Sequence changes in a minibinder against adenylate kinase

The target was adenylate kinase from Chloroflexota: MFIVIIGPPGAGKGTQAKRLTEEMGLIHLSTGDIFRENINNRTELGVKVKKLLDNGILVSDELTIEIVKDRLIDLGFDRGAIFDGFPRNVVQAQALDDFLRDNGAKVSVALSIEVQNEVVIDRLTGRRTDMKTGRIYHVIYDPPPVGVKVEQRADDIRETVEKRLSDYCETTVPIIEYYKQRGILSVIDGNADVDDVTENLVKCLSGEVLL

The starting minibinder was: EAFTREDRAELSEEYGEAFALYQAALDRFLNRSDDDDDDDWDDLEYHQKRFYEAVNGDGFFRRRRRRRQ

All structures and outcomes below were predicted by computation, and none was checked by experiment.

Trial 1 combined E45Q and Y46D. Binder E45 formed a salt bridge with target R88, and Y46 lay against target R164 and D167. The variant was predicted to bind on par with the parent sequence, meaning the best design so far, and was not kept. Q45 still touched R88 and D46 took over the salt bridge, so moving the charge may have offset the losses.

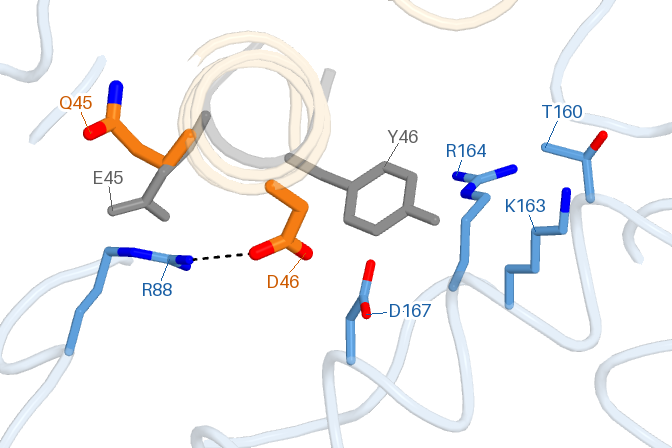
E45Q and Y46D near target R88, R164 and D167, with old side chains gray, new ones orange and target residues blue. These views use one predicted model apiece and draw its polar contacts as dashes; the text counts only contacts that most of the models share.

Trial 2 was Q48L, in the binder's second helix, where glutamine touched target G56 and L58 and hydrogen bonded to the I57 backbone. Per the model, the change probably enhanced recognition of the target, and it entered the parent sequence. Leucine gave up the hydrogen bond but packed against all three residues, suggesting that this nonpolar loop surface suited a hydrocarbon better than an amide.

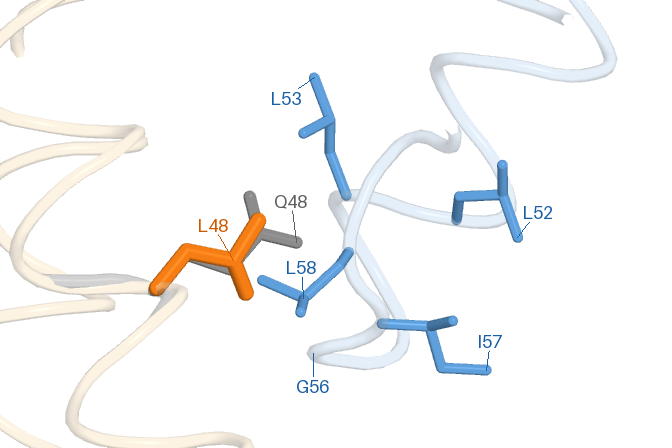
Q48L beside target G56, I57 and L58.

Trial 3 paired two loop changes, E1K and D37E. Binder E1 made a backbone hydrogen bond with target N55, while D37 only grazed target R127. Introduced together, they were neutral for predicted binding. K1 had no stable partner and E37 just brushed target T15, so neither original contact seemed important.

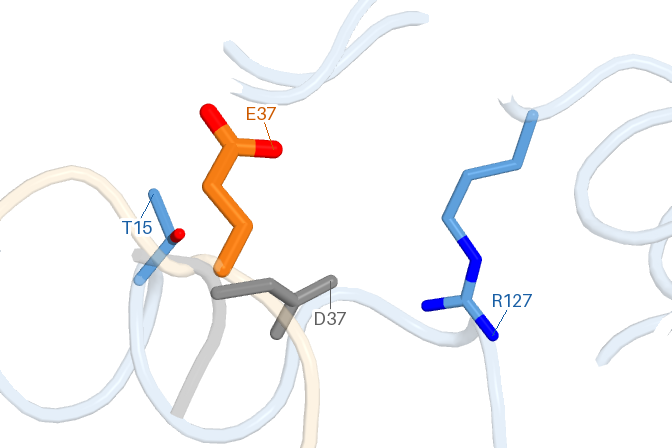
D37E with target T15 and R127.

Trial 4 tested E45Y and L48A, replacing the glutamate paired with target R88 and the leucine on target G56, I57 and L58. With both introduced, the modelled complex was weaker. Y45 lay against L58 and R88 without a salt bridge, A48 hardly reached L58, and binder Y52 and F61 lost their hold on that loop. Lost packing, lost charge pairing or both could have been responsible.

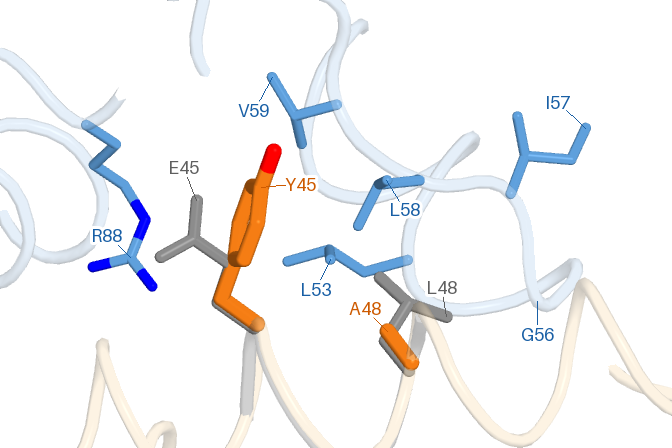
E45Y and L48A with target G56, I57, L58 and R88.

Trial 5 was D35E, at a binder loop position with no persistent target contact. It was computed to be neutral for binding and was not kept. E35 gained a backbone hydrogen bond with target K18, and its neighbors reached target I136, apparently to little effect.

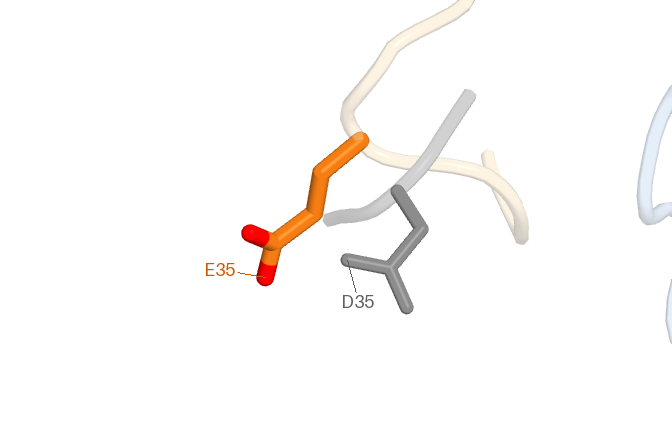
D35E, with no target residue near enough to be drawn.

Trial 6, R64M, replaced an arginine in the third helix that hydrogen bonded to target N55. The predicted verdict was an equivalent binder. Methionine found no lasting contact, which suggested that the bond was dispensable.

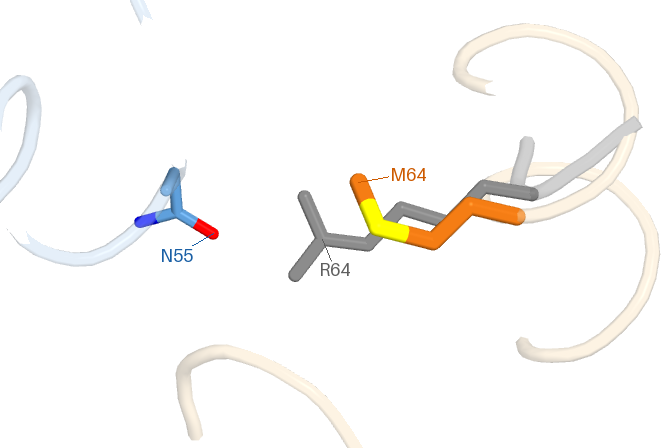
R64M near target N55.

Trial 7 combined R32P with R64V. Binder R64 had its bond to target N55, and the loop residue R32 paired with target D33 while sitting near the positive K18 and R36. The variant was expected to bind about as well as the parent sequence. P32 still touched R36, and V64 had no regular partner. Losing the salt bridge may have been balanced by relief of repulsion.

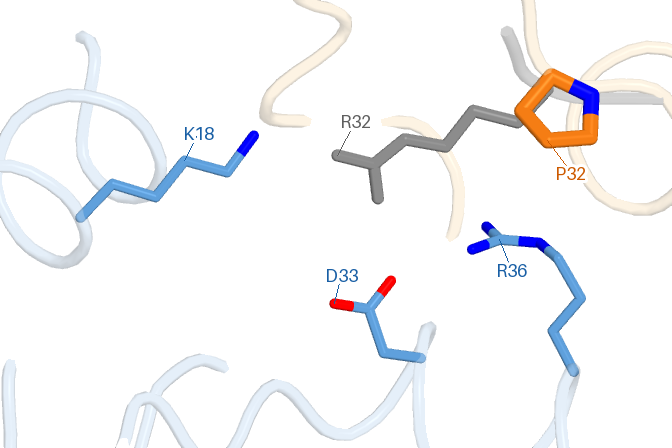
R32P with target K18, D33 and R36.

Trial 8 made L48R and Y52L. Both original residues rested on target I57 and L58, and L48 also on G56. According to the model, the pair probably impaired recognition severely. R48 reached the same residues as leucine, but L52 touched only G56, binder F51 came off G56, and the salt bridge from E45 to target R88 disappeared. A charge on a nonpolar patch and the loss of an aromatic ring were both plausible causes.

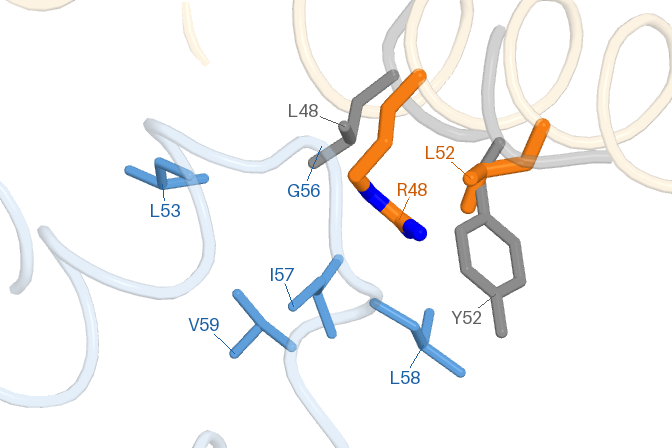
L48R and Y52L beside target G56, I57 and L58.

Trial 9 tried R32Y and Y46E, replacing the arginine paired with target D33 and the tyrosine against target R164 and D167. In this binder, they amounted to a neutral change for predicted binding. Y32 only skimmed target R36. E46 formed a salt bridge with R164 but sat near the negative D167, so attraction and repulsion may have cancelled.

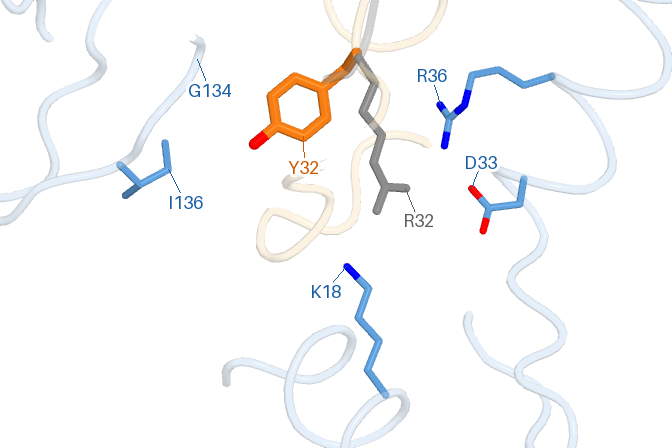
R32Y near target K18, D33 and R36.

Trial 10 used E45F and L48F, again replacing the partners of target R88 and of the G56 to L58 stretch. When they were introduced, the computed complex was far weaker. F45 touched R88 without pairing charges. F48 added target L53, but binder F51 lost G56 and Y22 lost hydrogen bonds to target D54 and G56. The larger ring may have displaced its neighbors, though its effect could not be separated from that of E45F.

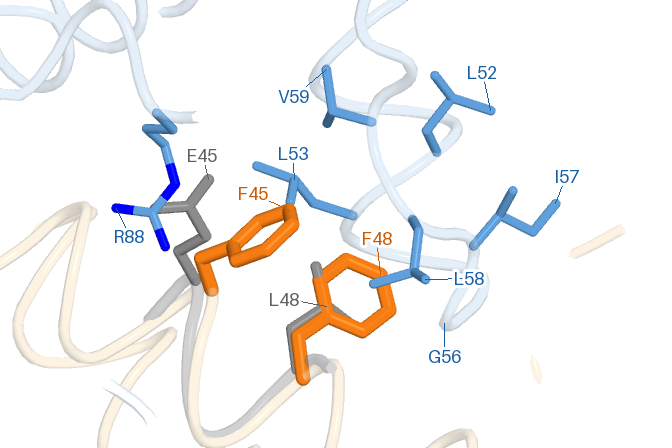
E45F and L48F with target L53, G56, I57, L58 and R88.

Trial 11 combined H47K and F51T in the second helix. H47 hydrogen bonded to target D155, and F51 covered target G56. The pair was predicted to be unfavorable for binding. K47 made a salt bridge with D155 but approached the positive target R153, and T51 lost steady contact. Glycine leaves backbone exposed for a ring to lie on, so the short threonine may have hurt, as may the repulsion.

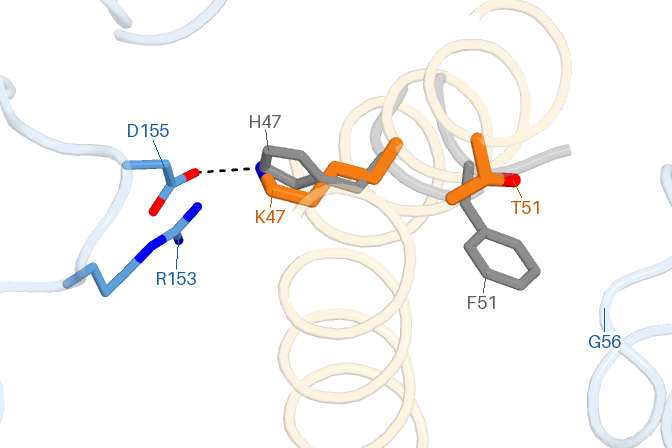
H47K and F51T with target G56, R153 and D155.

Trial 12 made F29Q and W41I, in the first and second helices. Both rings packed against target G32 and F35, with F29 also on R36 and W41 on T31 and L53. The model's verdict was an impaired binder. Q29 hydrogen bonded to the G32 backbone but left F35, I41 no longer reached L53, and nearby salt bridges to target D33 and R36 vanished. Smaller side chains probably covered this helical surface less well, though neither was tested alone.

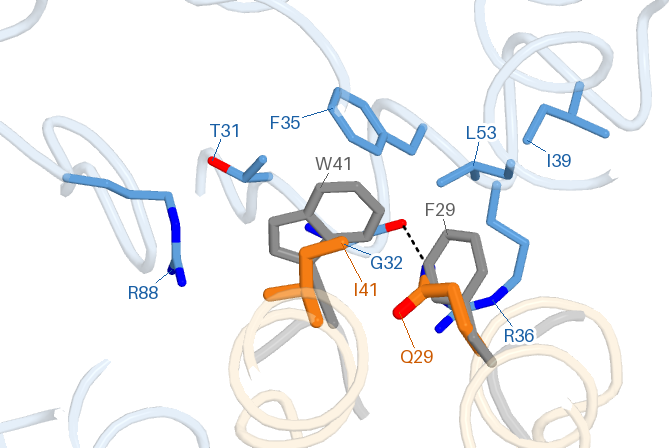
F29Q and W41I with target T31, G32, F35, R36 and L53.

Trial 13 paired D38N with F51V. Binder D38 hydrogen bonded to the backbone of target G14, near the like-charged D84, and F51 lay on target G56. The variant was predicted to bind more weakly than the parent sequence. Neither new residue held a contact, and binder F3 and Y22 lost the same interactions as in trial 11. That repetition hinted that F51 supported its neighbors, although D38N may also have contributed.

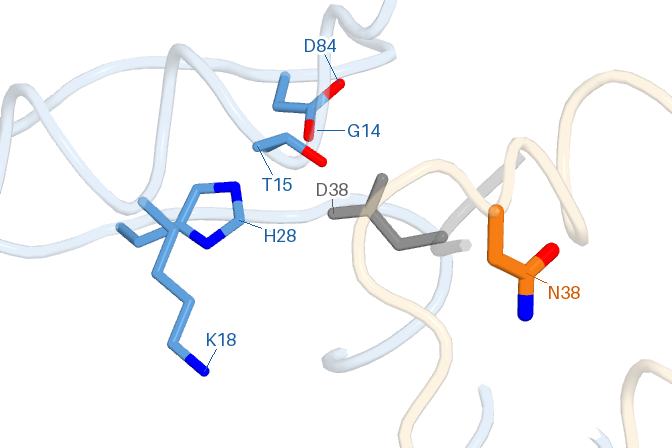
D38N near target G14, T15 and D84.

Trial 14 combined D35E with F61Y. Binder D35 had no stable partner, and F61, in the third helix, touched target I57. Per the model, the pair probably enhanced recognition, and both changes joined the parent sequence. E35 lay against target R135, while Y61 kept I57 and added hydrogen bonds to the backbone of target N55 and G56. Since D35E alone had been neutral, the new hydroxyl was the likelier cause, though a joint effect remained possible.

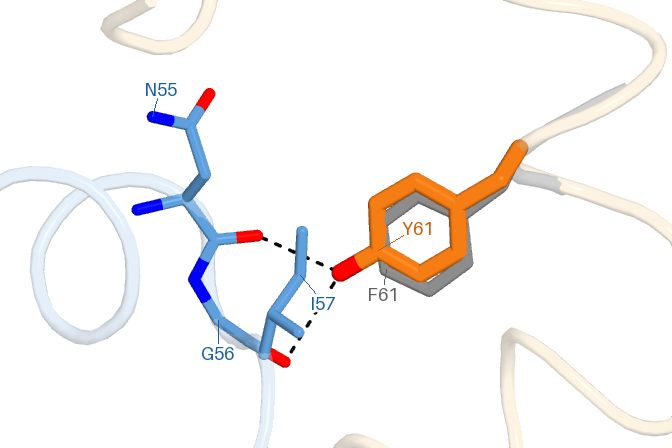
F61Y beside target N55, G56 and I57.

Trial 15 tested F3L and L30Y. Binder F3 touched target N55, and L30, in the first helix, sat against target I39 and K50. Introduced together, they were a setback for predicted binding. L3 kept N55, Y30 traded K50 for a hydrogen bond to target D54, and binder F29 came off target F35. The bulkier tyrosine may have disturbed local packing, but F3L could not be excluded.

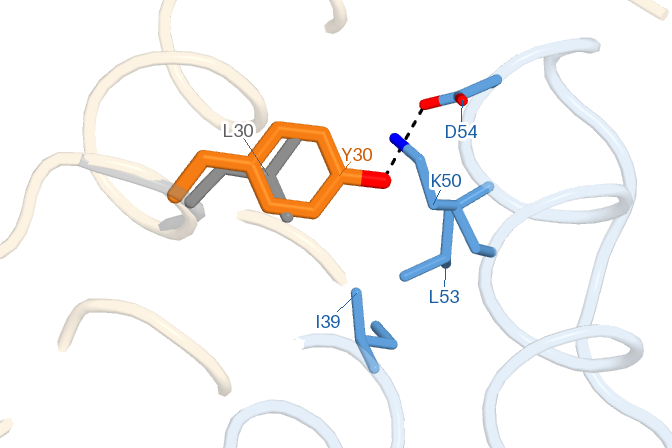
L30Y with target I39, K50 and D54.

Trial 16 was D34S, at a loop residue with no consistent target contact. With serine in place, the modelled complex was about as tight as before. S34 touched target G134 and binder D36 gained a salt bridge with target R135. These contacts did not explain why no benefit followed.

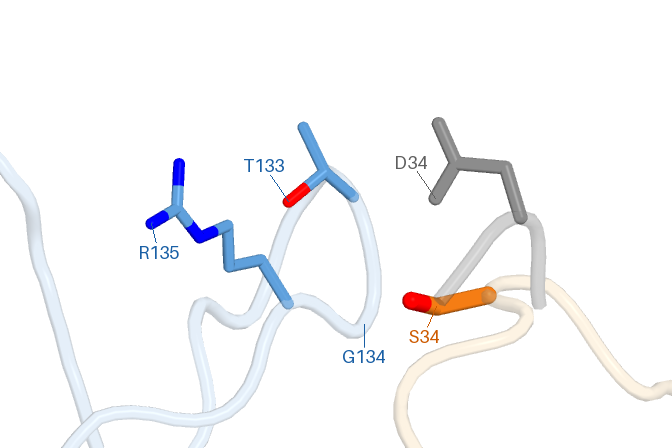
D34S near target T133, G134 and R135.

Trial 17 was Y22F, in the first helix. The tyrosine lay on target G56 and hydrogen bonded to the backbone of L53, D54 and G56. The change was computed to be neutral for binding. F22 kept only the packing, so the hydroxyl seemed expendable, and its lost bonds probably did not account for the earlier setbacks.

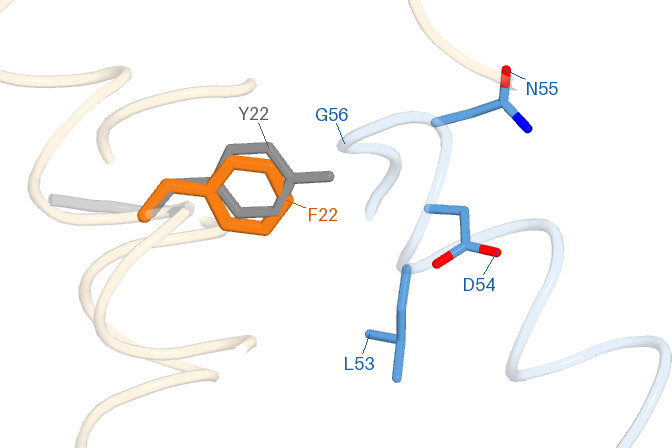
Y22F beside target L53, D54 and G56.

The best design came from trial 14, carried D35E, Q48L and F61Y, and was predicted to bind better than the start, with a confidently modelled interface: EAFTREDRAELSEEYGEAFALYQAALDRFLNRSDEDDDDDWDDLEYHLKRFYEAVNGDGFYRRRRRRRQ

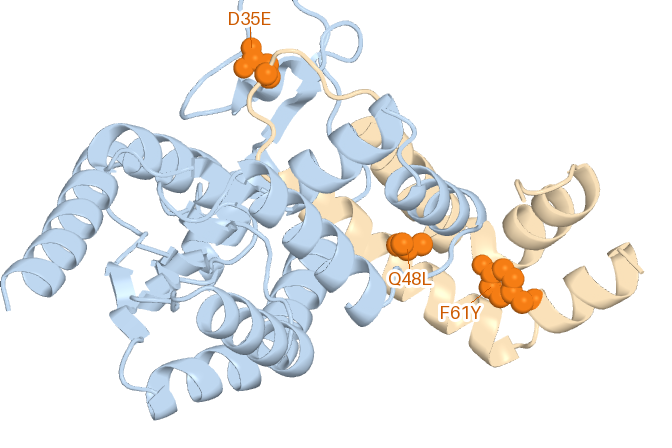
The final complex, with the target pale blue, the binder pale orange, and the D35E, Q48L and F61Y side chains as orange spheres.

Overall, the predictions favored close, mostly nonpolar coverage of target N55 to L58, with leucine at binder position 48, aromatic rings at 51 and 52, and a tyrosine at 61 that bonded to the target backbone. Either phenylalanine or tyrosine served at 22. On the evidence of paired changes, they also favored keeping the hydrophobic F29, L30 and W41 against the target's helices, an acid within reach of target R88, and binder F3, D38 and H47.

The changes tried at binder positions 1, 32, 34, 35, 37, 46 and 64 were tolerated, and extra loop contacts alone brought no predicted gain. The combinations to avoid were those that put a tiny, charged or aromatic residue at 48, enlarged L30, or removed the rings at 29, 41, 51 and 52.